# Nanobody design against a CutC homolog

The target was the copper homeostasis protein CutC homolog from Fructilactobacillus lindneri, possibly a single domain of it.

Target sequence: MSFIEPLIDCFSALPSAAGTTKMRVAIANNKMTPSRGLIAEATKYVHEKQKSLDVWINANQDTSVFNDSEIKIMEDDLFQCQELGVDGVLIGATTKDHQIDKEAMQILIGASAGMEIFFTSF

Starting nanobody, numbered sequentially along the chain: QVQLVESGGGSVQAGGSLRLSCAASGNISSIKLMGWFRQGPGKEREGVASIIPSLDIAYYTDSVKGRFTISQDNAKNTIYLQMNSLKPEDTAMYFCAGAEKINLRALPTGKFDYWGRGTQVTVSS

Predicted starting complex, target first:
Amino acid sequence: MSFIEPLIDCFSALPSAAGTTKMRVAIANNKMTPSRGLIAEATKYVHEKQKSLDVWINANQDTSVFNDSEIKIMEDDLFQCQELGVDGVLIGATTKDHQIDKEAMQILIGASAGMEIFFTSF
Amino acid sequence: QVQLVESGGGSVQAGGSLRLSCAASGNISSIKLMGWFRQGPGKEREGVASIIPSLDIAYYTDSVKGRFTISQDNAKNTIYLQMNSLKPEDTAMYFCAGAEKINLRALPTGKFDYWGRGTQVTVSS
Repeated sequence: MSFIEPLIDCFSALPSAAGTTKMRVAIANNKMTPSRGLIAEATKYVHEKQKSLDVWINANQDTSVFNDSEIKIMEDDLFQCQELGVDGVLIGATTKDHQIDKEAMQILIGASAGMEIFFTSF
Repeated sequence: QVQLVESGGGSVQAGGSLRLSCAASGNISSIKLMGWFRQGPGKEREGVASIIPSLDIAYYTDSVKGRFTISQDNAKNTIYLQMNSLKPEDTAMYFCAGAEKINLRALPTGKFDYWGRGTQVTVSS
């Protein structure tokens, strides 16, 4: 069953997104990882309403192809989401040939332990 | 309704190998994570290995890394557990499990929605 949830890019949109009948809200920063502060405050806000918070994880705005430094950034962002009590994450990594980047996905999925994982690129 | 049926269990001497199979049937399109669990006598059920079928990516508990390999045959809706270098402590009932959500903990032991009946593996010294 596919999950459809509101996706917002700023805190001011959160009351409206969390006021729907949907049980999950996703946050991003224009398809990149949002700031720690936004993640923390958004998670608190939706949890007070008995809802789940999902975070878009991406170190590069216009592609799902990542170098080693970008993968490390995303791994650290995933660890931070776990620490802040985030419920789920959206991740996806591909090769230049538009195939699943299994090595990158192995790292990113491993770093997402304890959170629900949704795929953005497949 | 999903059914998971394990096979391939048996008795083997320490150092030997066995291959378990788990055939999935029914409404299997909802399954996003598959795994193997085991339960030894008087012990709690523990995770062994898991696989994300859509990515063909596997995870293992530390005690079996390097010895066990999980794999899949998507045409047959079947996952396998190849168990090499078996030890007496691997003796357990082995269960296949499936989940509709991908949620990993320190090992792929997250909530699983569907369970097989299990197949016994006995490793003698």

Every structure and outcome here was predicted by computation, and none was measured experimentally.

## CDR2 and CDR3 against the target's helix and strand

Round 1 combined I102->V and A106->V in the nanobody's CDR3, and ranked worse than the starting design. Valine kept isoleucine's main-chain hydrogen bond to target I117 and its packing against target I117 and F119, while binder position 106 had no lasting contact either way. The shorter side chain may have fitted less snugly, but the two changes were not separated.

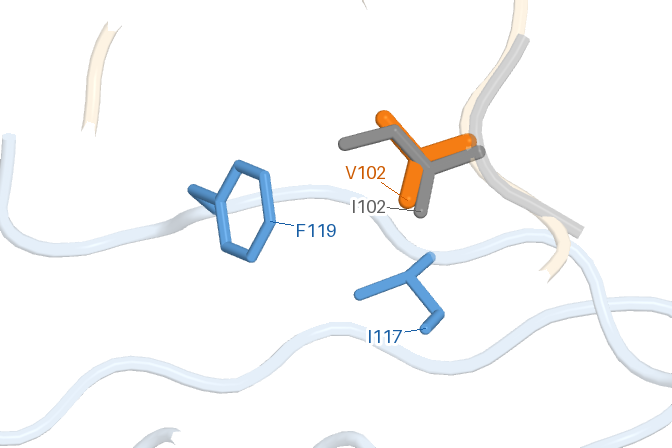
I102->V, with the old side chain in gray, the new one in orange, and target I117 and F119 in blue. These views use one predicted model apiece and draw its polar contacts as dashes; the discussion ignores those that don't recur across predictions.

Round 2 paired Y59->F with I102->F and was strongly disfavored by the calculation. Binder Y59 had rested against Q106 and I109 on the target's helix, hydrogen-bonding to the Q106 backbone. The variant could not be placed reliably, perhaps because it lacked that hydroxyl, or because a ring crowded target I117 and F119.

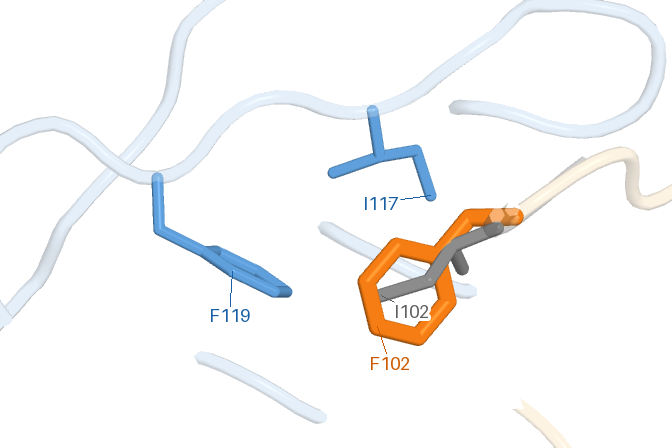
I102->F beside target I117 and F119.

In round 3, K101->R was predicted to be harmless but no help, and was not kept. Lysine had leaned on target E116, and arginine added a salt bridge to it and contact with target F118. It also approached the positively charged target R24, while binder A58 and Y59 lost contacts with target Q106, so gains and costs may have cancelled.

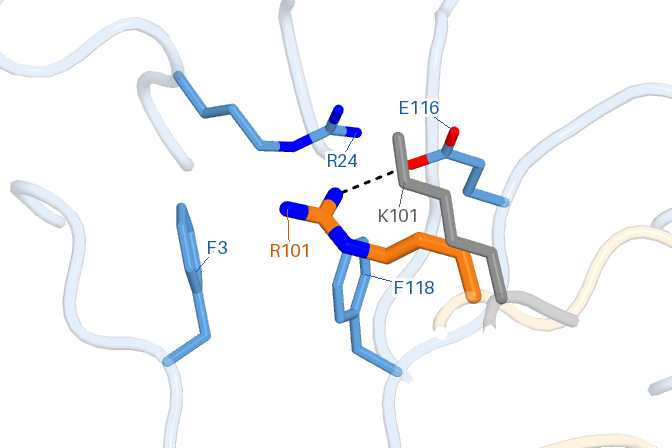
K101->R among target R24, E116 and F118.

Round 4, L55->Y with N103->G, ranked far worse. Binder L55 had nestled among the hydrophobic target residues I100, F119 and F122, and binder N103 against target G114 and M115. No dependable complex emerged afterward. Tyrosine may have been too bulky or polar for that patch, or glycine may have loosened CDR3.

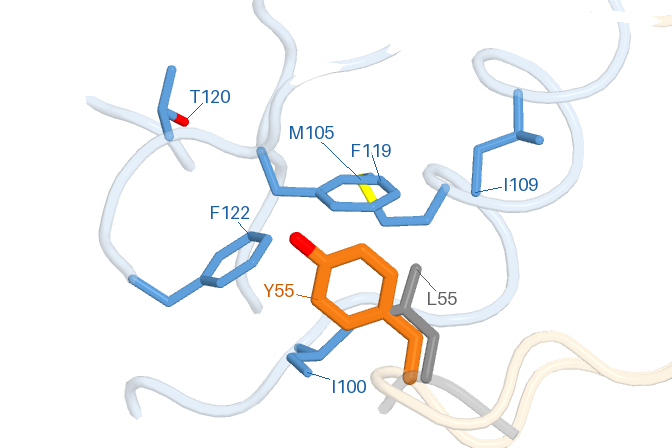
L55->Y near target I100, F119 and F122.

With I52->G and N103->L, the round 5 variant was predicted to bind far worse. Its position on the target was uncertain. Glycine removed the side chain that had covered target I109, a plausible cost, although leucine also replaced a polar amide beside target G114 and M115.

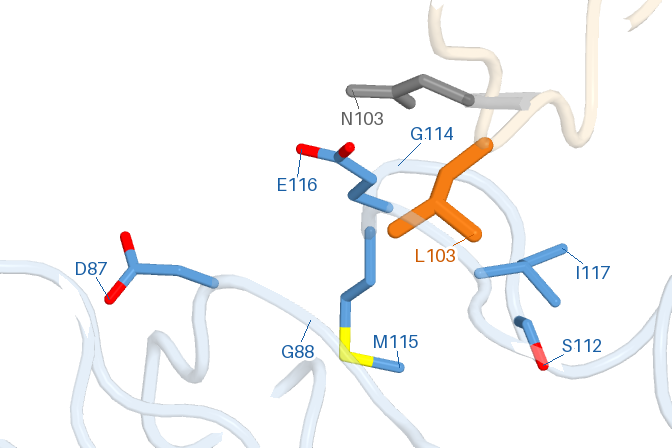
N103->L near target G114, M115 and E116, with the variant superimposed on the earlier design's pose.

Round 6 introduced I57->H and Y59->L, which the calculation strongly disfavored. Binder I57 had lain along target K102, M105 and Q106, with binder Y59 on the same helix. The variant had no trustworthy placement, so I can only infer that a more polar residue at 57, the loss of tyrosine at 59, or both spoiled this fit.

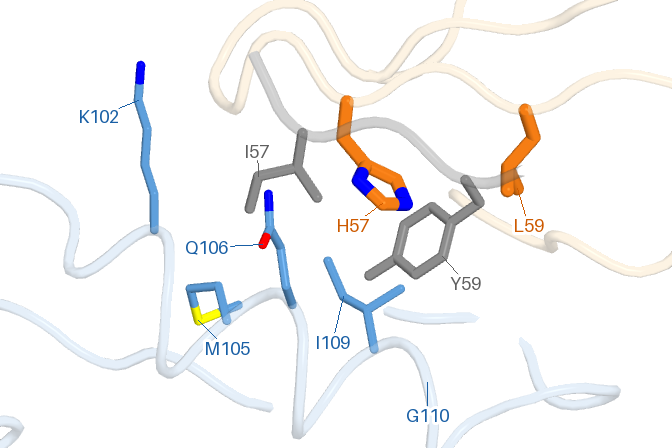
I57->H and Y59->L along target K102, M105, Q106 and I109.

Round 7 tested D56->R alone, and it ranked worse. Aspartate had formed a salt bridge with target K102, whereas arginine only grazed that lysine. Losing the charge pair was the likely cost, and a new bridge from binder K101 to target E116 did not make up for it. The starting design remained the current lead.

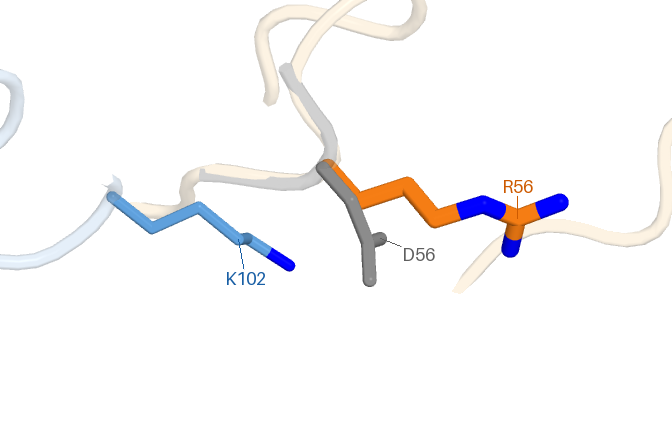
D56->R next to target K102.

## Loop positions outside the contact surface

Round 8 brought I28->T in CDR1 and T109->N in CDR3, and the pair ranked better, becoming the current lead. Neither position touched the target consistently before or after, so the contacts did not explain the gain. Both changes increased polarity, which may suit residues facing solvent.

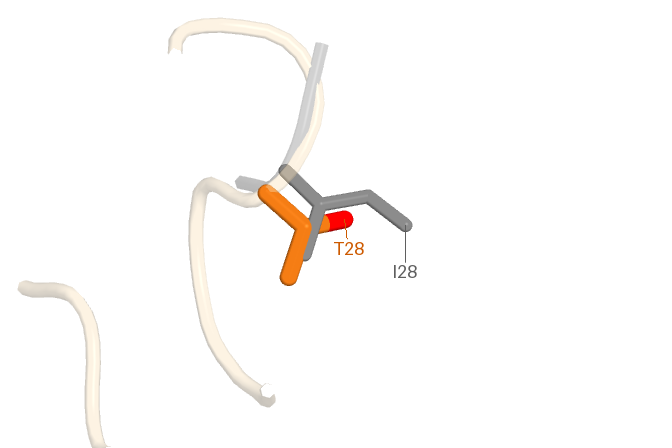
I28->T, with no target residue near enough to show.

In round 9, A106->S was predicted to be helpful and joined the current lead. Like alanine, serine had no stable target contact, but binder I52 now reached target F119, and binder N103 left target M115. Serine may therefore have acted indirectly, by altering how the loops settled.

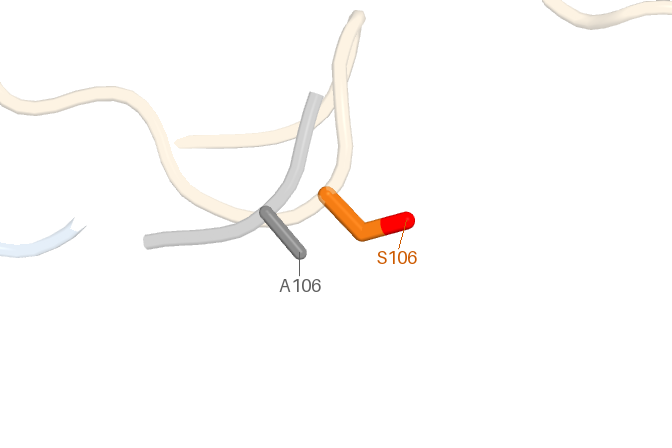
A106->S, with no target residue close enough to draw.

Round 10, K111->R, left the ranking essentially unchanged and was dropped. The swap preserved the positive charge, and neither side chain engaged the target steadily.

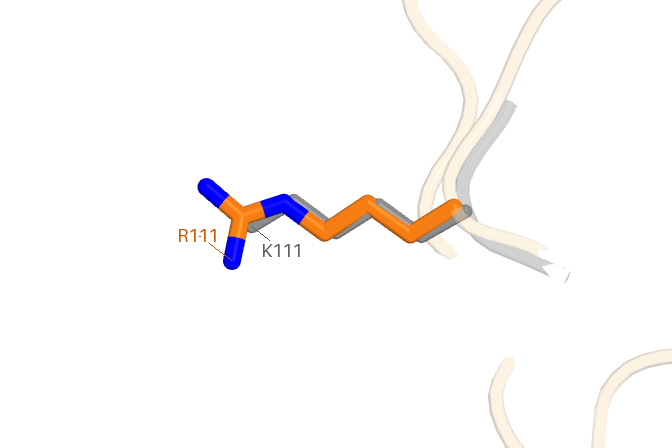
K111->R, with no target residue in range.

## The strand edge and the neighboring helix

Round 11 tried K101->R on the current lead, where it again ranked about the same and was set aside. Arginine added a salt bridge to the existing packing against target E116. As before, proximity to target R24 and loss of the backbone hydrogen bond from binder A58 to target Q106 may have offset it.

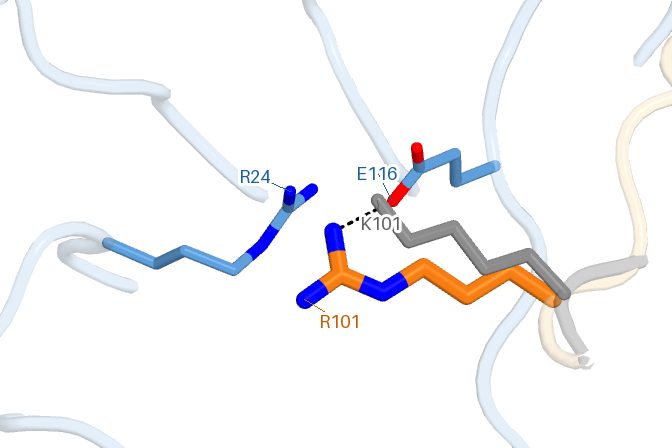
K101->R with target R24 and E116.

N103->M, in round 12, was neither favored nor disfavored, so asparagine stayed. In the current lead, binder N103 rested against target E116, and methionine touched both that residue and target M115. The extra nonpolar contact apparently offered little.

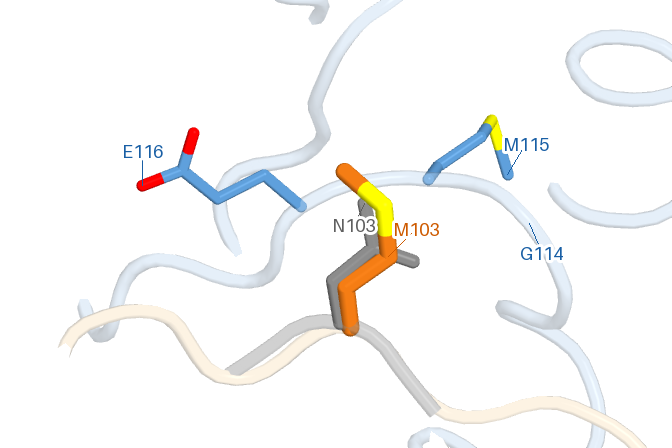
N103->M beside target G114, M115 and E116.

Round 13 made the single change I102->Y and was predicted to bind far worse. Isoleucine had paired its backbone with target I117 and packed against I117 and F119, while tyrosine yielded no credible binding mode. Together with rounds 1 and 2, this suggested a site suited to isoleucine's size and shape, although only tyrosine was tested alone.

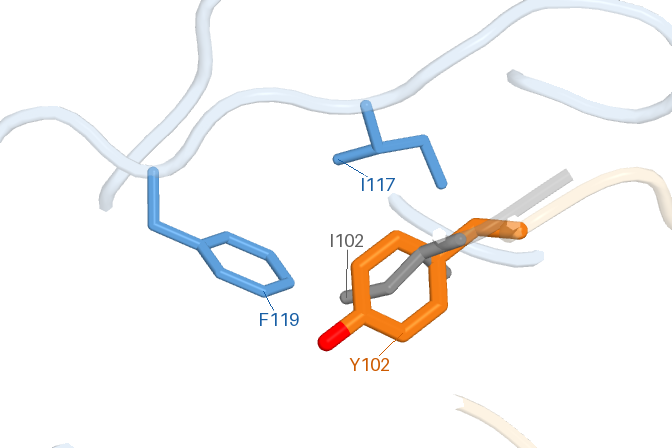
I102->Y with target I117 and F119.

Round 14 combined D56->T and Y59->N and was disfavored. Threonine gave up the salt bridge and scarcely reached target K102. Asparagine merely brushed target Q106, without tyrosine's hydrogen bond or packing, and binder I52 also came away from target I109. Either change could have weakened the modelled hold on the helix.

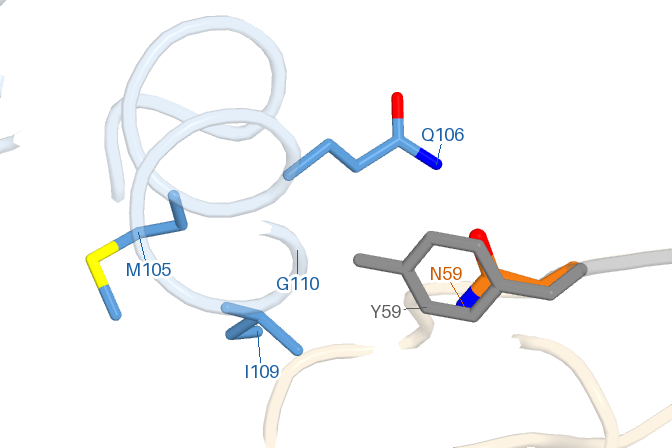
Y59->N near target Q106 and I109.

In round 15, K101->R with P108->Y ranked better, and both entered the current lead. Arginine again bridged to target E116 near target R24, while position 108 had no persistent target contact as proline or tyrosine. Elsewhere, binder N103 gained a hydrogen bond to the backbone of target G114, binder R105 packed against that glycine, and binder L104 met target I109. Binder A58 and Y59 let go of target Q106.

Since arginine alone had been neutral twice, replacing proline may have let CDR3 settle differently. P108->Y was never tested alone, however, so the gain belonged to the pair.

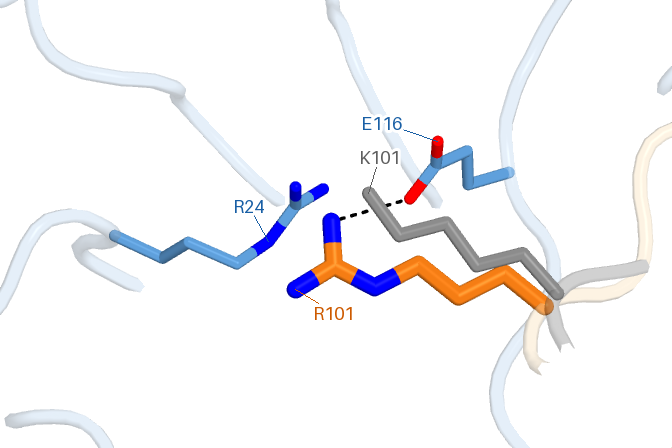
K101->R alongside target R24 and E116.

Round 16, I57->Y, was predicted to be harmful. Isoleucine had touched target K102 and Q106, whereas tyrosine lay against target Q106 and I109. Binder D56 meanwhile lost both its salt bridge and its backbone hydrogen bond to target K102, suggesting that the larger ring disturbed its neighbor's anchorage.

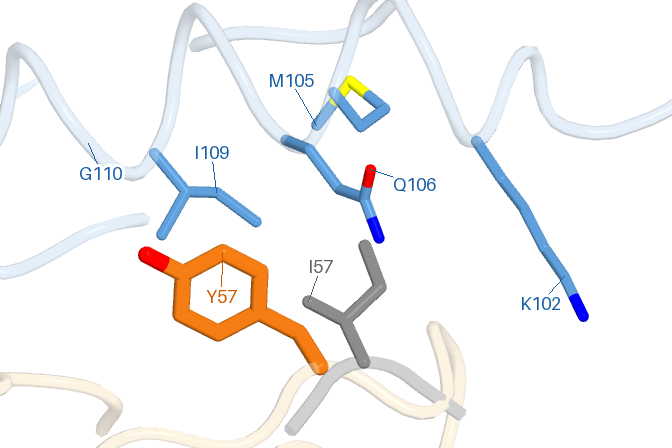
I57->Y along target K102, Q106 and I109.

Round 17 joined L55->W to N103->V and ranked far worse. Tryptophan kept target I100, M105 and F119 but exchanged F122 for I109. Valine spread across target G114, M115 and E116 without asparagine's hydrogen bond. Although binder A58 and Y59 regained target Q106, binder I52 and I102 both lost target F119. The large indole may have wedged the hydrophobic cluster apart, though valine could also have contributed.

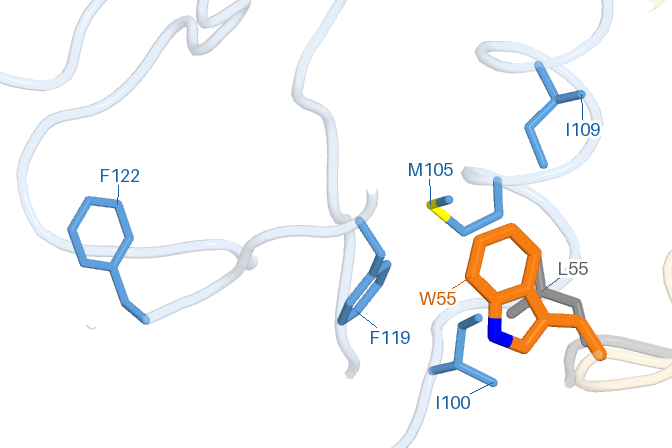
L55->W among target I100, M105, I109, F119 and F122.

## The interface as a whole

The best design was the round 15 lead, carrying I28->T, K101->R, A106->S, P108->Y and T109->N. It ranked far better than the start, and its interface was predicted with confidence.

Final sequence: QVQLVESGGGSVQAGGSLRLSCAASGNTSSIKLMGWFRQGPGKEREGVASIIPSLDIAYYTDSVKGRFTISQDNAKNTIYLQMNSLKPEDTAMYFCAGAERINLRSLYNGKFDYWGRGTQVTVSS

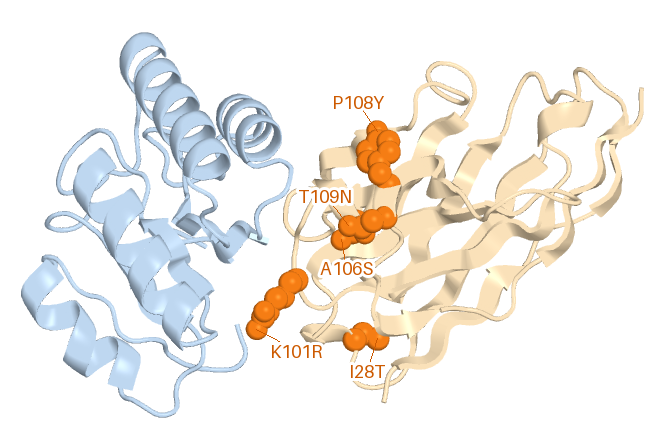
The final complex, with the target in pale blue, the binder in pale orange, and side chains that differ from the start as orange spheres.

The predictions favored keeping aliphatic side chains at binder I52, L55 and I102, gathered around target F119, with the I102 backbone paired to target I117. On the helix, they favored an acidic binder D56 opposite target K102, with I57 beside it and I52 and L104 covering target I109. Binder N103 supplied a hydrogen bond to target G114, although methionine had been tolerated earlier. Either lysine or arginine suited binder position 101, facing target E116.

The changes to avoid were charge reversal at binder position 56 and aromatic rings at 57, 102 and probably 55. Replacing binder I52 or Y59 was also disfavored, though only tested alongside other changes. Every improvement included a loop position with no steady target contact, so the predictions favored preserving the hydrophobic core and the salt bridge to target K102 while varying the loops around them.